# Designing a minibinder for a NifU domain protein

The target is the NIF system FeS cluster assembly NifU C-terminal domain-containing protein from Actinomycetes.

Target sequence: MSSIREDVENALDGLRQGFQADGADLTVEEATESQVTLRLVGSDETCWECIVAPAQLRDVVGSVLHDSIGSQPSVEVIDPRSDQ

Starting minibinder: SEEEEIIEEIVETLKLGLTHKLLLRMFVKKNGIEKARKLFEKAKEKFKDTGGQKPEFIKAVKEILAANQ

A model of the two together, with the target as the first chain:
Amino acid sequence: MSSIREDVENALDGLRQGFQADGADLTVEEATESQVTLRLVGSDETCWECIVAPAQLRDVVGSVLHDSIGSQPSVEVIDPRSDQ
Amino acid sequence: SEEEEIIEEIVETLKLGLTHKLLLRMFVKKNGIEKARKLFEKAKEKFKDTGGQKPEFIKAVKEILAANQ
């Protein structure tokens, strides 16, 4: 039996591998049945142009999670590019 | 499946990153293969116009995908 956090982390495993190939990573800040908050982390070495914009990223991540988890939590992505 | 085959072809040809591949998959599910082919042709034209610059290419793909929501 796995926790909601473990379920989220397992669902994101493929995405994290893709981000790591671009020099980035996606970490879980919060995971409940109603709310999942993720953080996109990167550096000067990150291929930021390889990663969709913040709004599309939320849609993509949300689709992946909803397909895998069955519940439909609210999904937020903390994106350093959107601080502006 | 035919949908996955066209998606993989587009990804390979245009060197799309994972997040753009997944956005394309969402587009194909909503709009169908024919619109995906039109997107592919538009993207190839913009890629040629930019001289193959990856940032401009990614921007063009994002604009086309957003416009076809």
């Amino acid at each position: 039996m796995s926790s909601i956090r473990e379920d989220v982390e397992n669902a994101l495993d493929g995405l994290r591998q893709g981000f790591q190939a671009d020099g980035a990573d996606l970490t879980v800040e919060e995971a409940t049945e109603s709310q999942v908050t993720l953080r996109l982390v990167g550096s000067d070495e990150t291929c930021w142009e390889c990663i969709v914009a913040p709004a599309q990223l939320r849609d993509v991540v949300g689709s992946v999670l909803h397909d895998s988890i069955g519940s439909q939590p609210s999904v937020e992505v903390i994106d350093p590019r959107s601080d502006q | 499946s035919e949908e996955e085959e066209i998606i993989e072809e587009i990804v390979e040809t245009l060197k799309l990153g994972l997040t753009h591949k997944l956005l394309l998959r969402m587009f194909v599910k909503k709009n169908g293969i024919e619109k995906a082919r039109k997107l592919f042709e538009k993207a190839k034209e913009k890629f040629k116009d930019t001289g193959g610059q990856k940032p401009e290419f990614i921007k063009a793909v994002k604009e086309i995908l957003a416009a076809n929501q």

Every structure and every effect on binding described here is predicted by computation, not measured.

## The target's C50–V52 stretch and its neighbours

Would I regret ordering T19Q+H20F+D49E? No, predicted binding improves greatly, making this the best design so far. On binder helix 2, Q19 keeps the threonine's hydrogen bonds to the backbone of target C50 and V52, though not its contact with target F19. Next door, H20 hydrogen-bonds to the target's C50 backbone and lies against C50, I51 and V52, whereas F20 rests only on V52.

Binder position 49, on helix 3, has no lasting target contact either way. Among the shifts elsewhere, binder K54 reaches target C50, and binder K62 bonds to the backbone of target E49. Helix 4, which carries both lysines, may be better seated, but no single edit can take the credit.

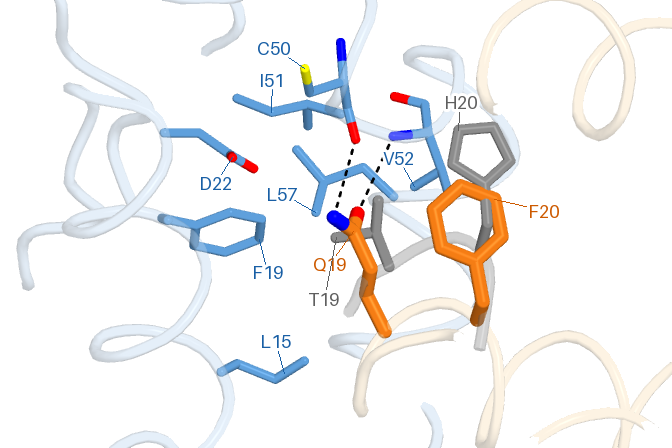
T19Q+H20F, with old side chains in gray, new ones in orange and target residues, including F19, C50, I51 and V52, in blue. Only one of the repeated predictions is pictured each time, with dashes for its possible hydrogen bonds; the text counts only contacts that most of the models share.

Is I58L a help, a hindrance or neither? A help, according to the prediction, and it is carried forward. Both side chains sit on binder helix 4 against target C50. With leucine, binder P55 also meets target C47, and binder K62 gains a backbone hydrogen bond with target Q56. Leucine branches farther from the backbone than isoleucine and generally suits helices better, which may let this helix settle more snugly.

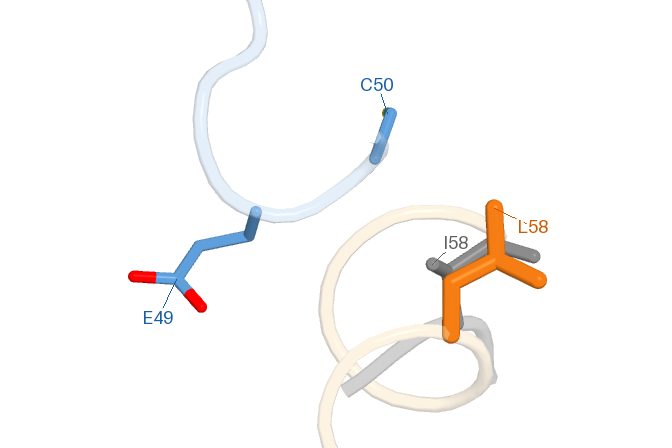
I58L beside target E49 and C50.

Does L18Y+F20H+L23F+K59N affect binding? It seems to: predicted binding weakens sharply, and the binder cannot be placed reliably on the target. In the best design so far, binder L18 lies on target G14 and L15, and binder L23 on target V52, Q56 and V60. Aromatic rings may be too bulky there. However, the design also restores histidine at 20 and replaces K59, which touches target E49, so the cause is unresolved.

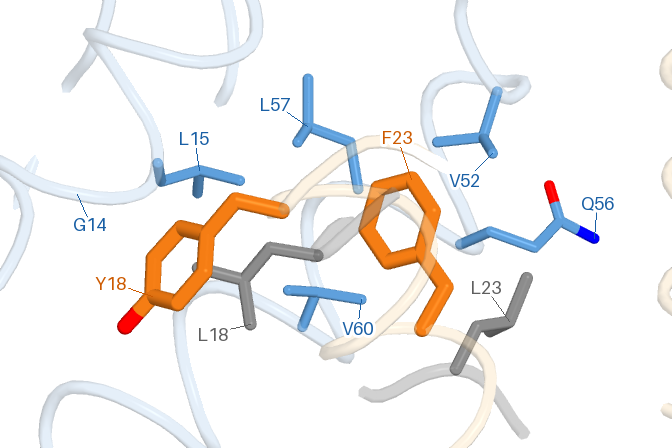
L18Y+L23F with target G14, L15, V52, Q56 and V60.

## Target D59, target C50 and the binder's scaffold

How does M26V+E45A+A67E stack up against the best design so far? It comes out ahead on predicted binding, and all three edits stay. On binder helix 2, M26 stretches across target D59, V60 and S63, while the shorter V26 touches only D59. Binder K30 now forms a salt bridge with that aspartate, perhaps because valine leaves it room.

The gain comes despite losing binder Q19's hydrogen bond to target C50 and a salt bridge between binder K62 and target E49. Binder positions 45 and 67 make no regular contact with the target, though they could contribute indirectly.

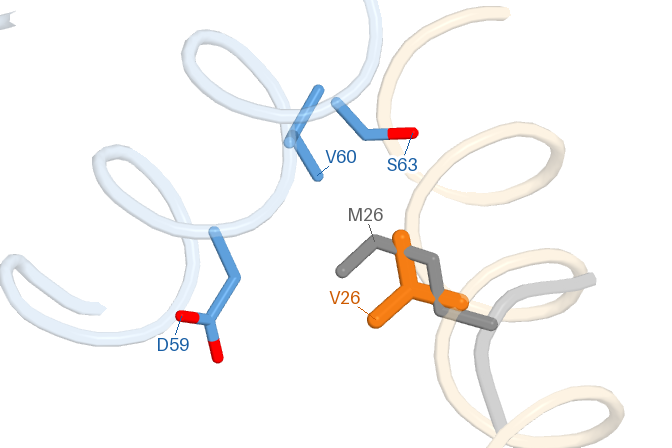
M26V next to target D59, V60 and S63.

Is L58I a favourable change? No, it is predicted to be strongly unfavourable, so leucine stays. Isoleucine still touches target C50, but binder P55 loses target C47, and the salt bridge from binder K30 to target D59 disappears. This swap has now been made alone in both directions, and leucine wins each time. Since the two residues are equal in size and similarly greasy, shape is the likely reason.

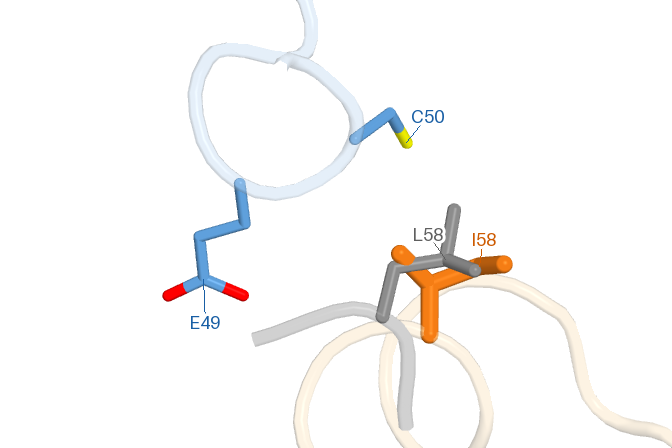
L58I beside target E49 and C50.

Would I7V+F47K+I64L+N68L hurt how the binder sticks? No, it is predicted to help, and this becomes the best design so far. The edits fall on binder helices 1, 3 and 4, and none of these positions holds a stable contact with the target before or after. The contacts do not explain the gain, although a change in how the binder's own helices fit together is one possibility.

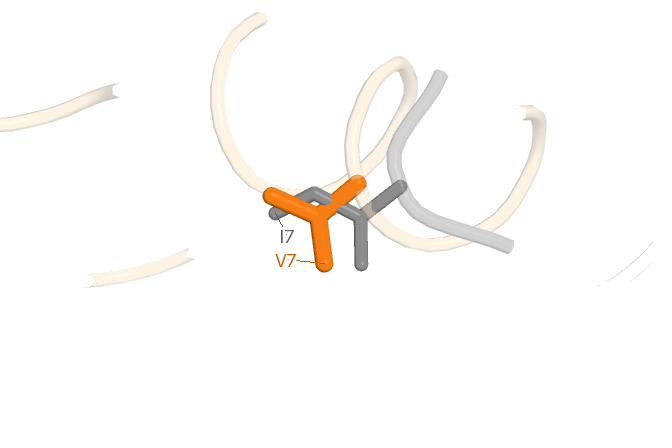
I7V, with no target residue near enough to draw.

## Binder helix 4 and the target's W48–Q56 segment

Is L18K+K54L+E56D+K62E an order I'd regret? Probably, since predicted binding gets far worse and no convincing complex emerges. In the best design so far, binder K62 hydrogen-bonds to the backbone of target W48, E49 and I51. Lysine can donate hydrogen bonds to backbone carbonyls, which a negatively charged glutamate cannot do.

K54L also removes the partner in a salt bridge with target D22, and L18K brings a charge to the nonpolar contact with target L15. Any of these could be costly. E56D looks milder, as binder E56 only grazes target E49.

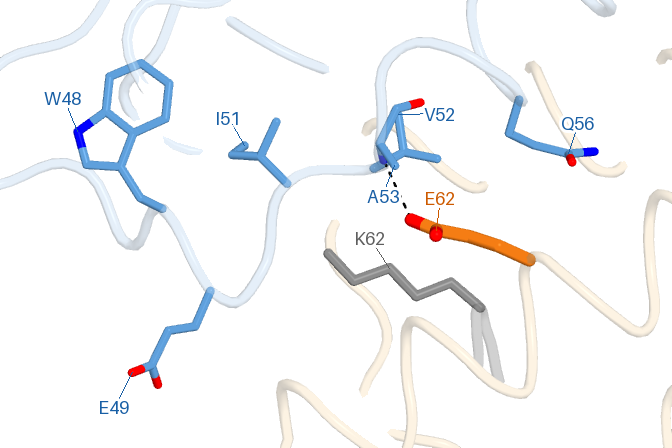
K62E among target W48, E49, I51, V52 and Q56.

What is the verdict on K62S alone: help, hindrance or neither? A major hindrance to predicted binding. Serine keeps the backbone hydrogen bond with target Q56 and even adds a bond to that residue. It gives up the bonds to the backbone of target W48, E49 and I51, along with the contact on V52. This lone edit suggests that lysine's long reach and charged tip matter, and that being polar is not enough.

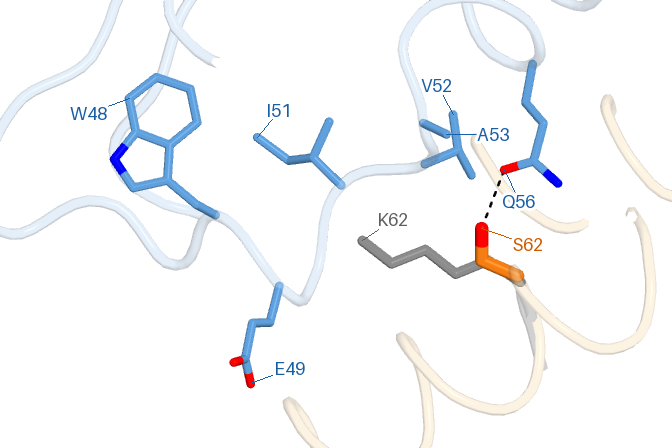
K62S among target W48, E49, I51, V52 and Q56.

Does L23M+L58K+A66G make a difference to binding? Apparently so: computed binding falls steeply, leaving no dependable bound structure to inspect. L58K puts a charge where leucine covers target C50, and L23M sets a more flexible chain in the spot beside target V52 and V60. Binder A66 only brushes target Q56, but glycine tends to destabilise helices. Each is a plausible culprit, and this design cannot separate them.

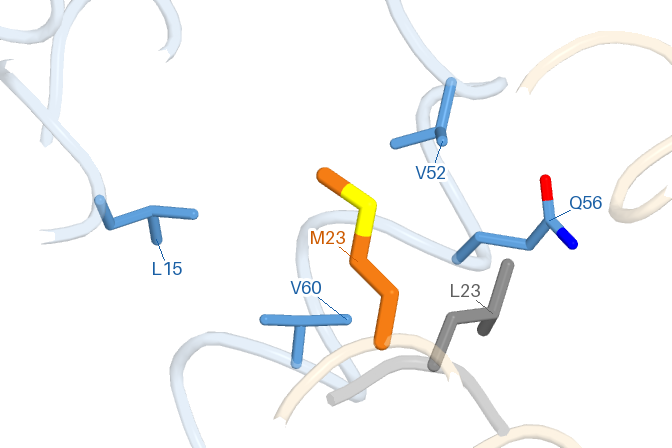
L23M with target L15, V52, Q56 and V60.

Where does K47F+L58F+L64I stand against the best design so far? Far behind it on predicted binding. Binder F58 still touches target C50, but binder K62 loses its hydrogen bond to the backbone of target W48. The larger ring may nudge helix 4 out of position. The other two edits make no lasting target contact, yet they undo part of an earlier improvement, so they may share the blame.

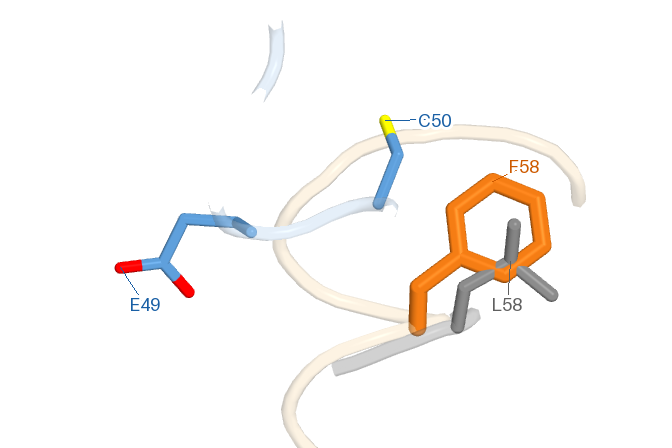
L58F beside target E49 and C50.

## Binder helix 2 and the surface around target L15 and V60

Would you call L18S+Q19I+L23I favourable? No, the prediction is very unfavourable, and it gives no trustworthy placement for the binder. In the best design so far, binder Q19 nestles against target L15, F19 and V52 while hydrogen-bonding to the V52 backbone. An isoleucine side chain cannot make that bond. Serine at binder position 18 offers less nonpolar surface, and isoleucine at 23 changes the branching, so helix 2 may lose its fit in several places.

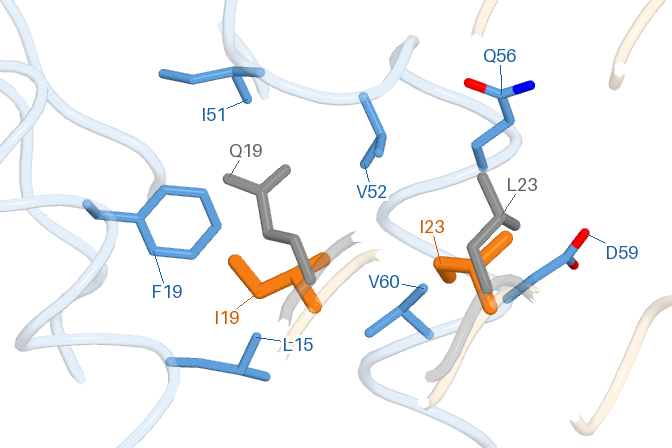
Q19I+L23I, overlaid on the earlier design's bound position, with target L15, F19, V52 and V60.

Would L18M+L23Y+L58Y+K59M hurt the binder's hold? Yes, it is predicted to hurt badly. Binder M18 only skims target G14 and L15, where leucine sits firmly. Binder Y23 keeps target Q56 and V60 but trades V52 for D59. On helix 4, Y58 stays on target C50, while binder P55 loses target C47 and binder K62 loses its bond to target W48.

There are new contacts too: binder M59 and P55 lean on target E49, and binder Q19 regains its bond to target C50. These apparently do not make up for the disturbed fit.

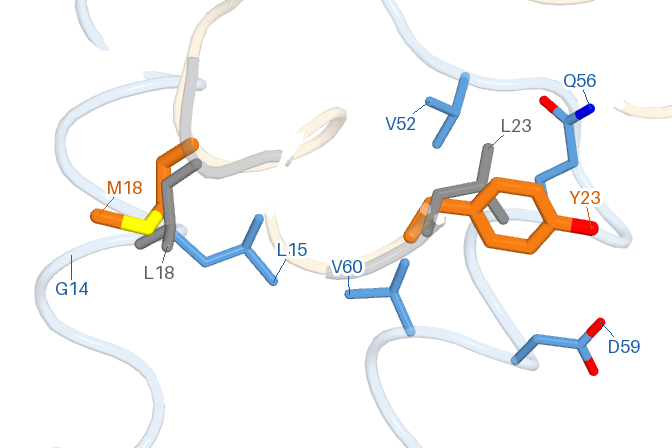
L18M+L23Y with target G14, L15, V52, Q56, D59 and V60.

Would I be sorry to have ordered L22Y+V26N+K54Y+P55W? Most likely, as modelled binding is much poorer and the binder's position becomes uncertain. Binder L22 normally fits against target L15, V60 and V64, a nonpolar patch that tyrosine may overfill. Tryptophan could likewise crowd the place where binder P55 meets target C47 and C50. The design also removes the lysine that pairs with target D22 and replaces the valine beside target D59, leaving several possible causes.

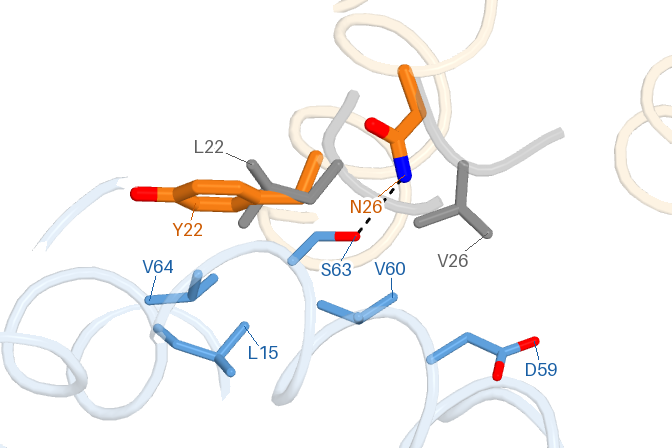
L22Y+V26N with target L15, D59, V60, S63 and V64.

Does L23Q+K59S+K62L count as a help, a hindrance or neither? A severe hindrance in the prediction, with no reliable arrangement of the two proteins. Leucine at binder position 62 cannot reproduce lysine's side-chain hydrogen bonds, while glutamine at 23 brings a polar amide to target V52 and V60. Binder K59 hardly reaches target E49, so its loss probably matters less. Given the K62S result, removing K62 could be enough by itself.

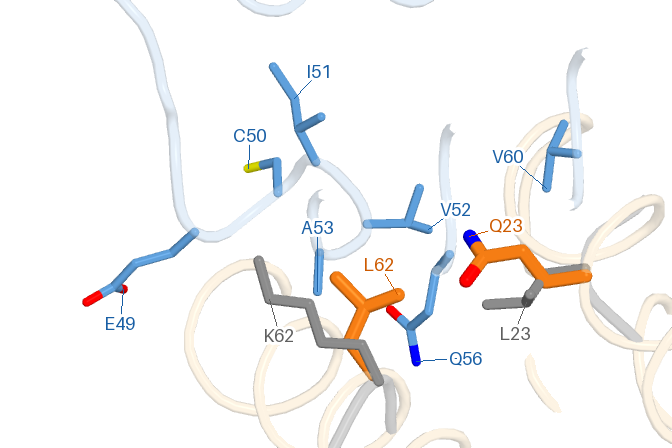
L23Q+K62L, overlaid on the earlier design's bound position, with target E49, I51, V52, Q56 and V60.

Does Q19A+L22E+V26E+A66E change how the binder binds? It appears to, with far weaker predicted binding and no credible docked structure. Alanine lacks the amide that binder Q19 offers to the target's V52 backbone. Binder E22 would bring a charge into the patch of target L15, V60 and V64, and binder E26 would face the like charge of target D59. Both burial of charge and repulsion may contribute.

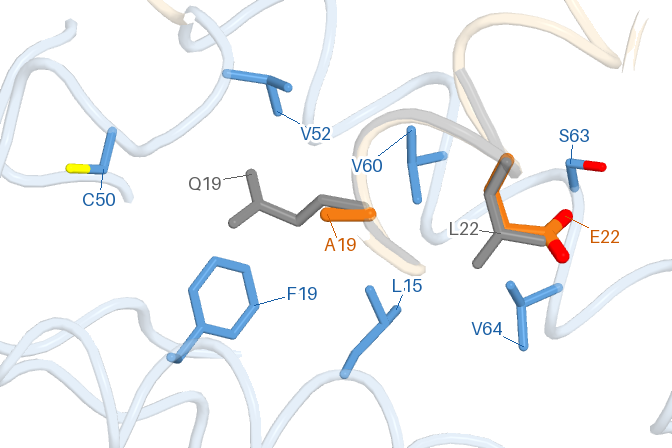
Q19A+L22E, overlaid on the earlier design's bound position, with target L15, F19, V52, V60 and V64.

How does Q19Y+L58M+A66Y compare with the best design so far? It trails by a wide margin on predicted binding, and the complex is too uncertain to show new contacts. Tyrosine may not fit the space that binder Q19 occupies among target L15, F19 and V52. The design also replaces the leucine on target C50 and adds a large ring near target Q56, so position 19 cannot be singled out.

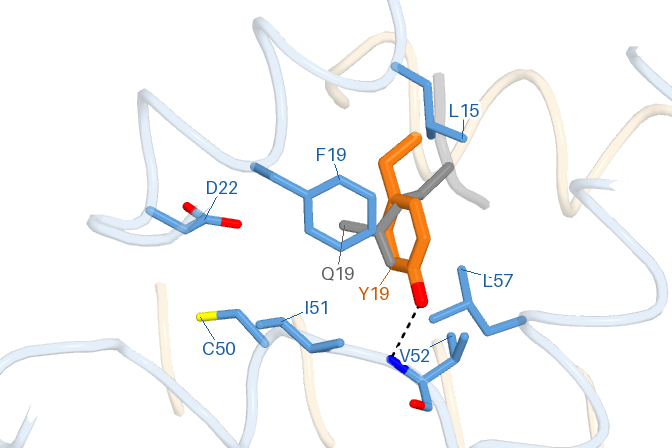
Q19Y with target L15, F19, D22, C50 and V52.

## The interface as a whole

The best design overall combines T19Q+H20F+D49E, I58L, M26V+E45A+A67E and I7V+F47K+I64L+N68L. Its predicted binding is far better than the starting design's, and its interface is modelled with confidence.

Final sequence: SEEEEIVEEIVETLKLGLQFKLLLRVFVKKNGIEKARKLFEKAKAKKKETGGQKPEFLKAVKELLAELQ

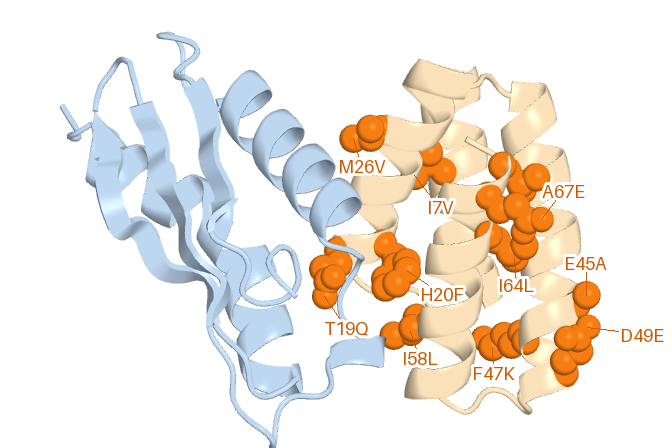
The whole final complex, with the target in pale blue, the binder in pale orange and side chains that differ from the start as orange spheres.

On binder helix 2, the predictions favour leucines at 18, 22 and 23 to cover the target's nonpolar surface around L15, V52, V60 and V64. Alongside them, binder Q19 bonds to the target's V52 backbone, binder F20 rests on the same valine, and a compact V26 meets target D59. These preferences come from grouped edits, so they are best read as a set.

The clearest evidence is on binder helix 4, where single edits favour leucine over isoleucine at 58, against target C50, and lysine over serine at 62, reaching the backbone of target W48, E49 and I51. Binder K54 supplies a positive charge for target D22, and binder P55 fits against target C47 and C50.

The predictions go against designs that remove K62, replace Q19 with alanine, isoleucine or tyrosine, or put charged, polar or bulky aromatic residues in place of the interface leucines. They favour closely fitting nonpolar side chains, supported by long polar ones that can reach the target's backbone.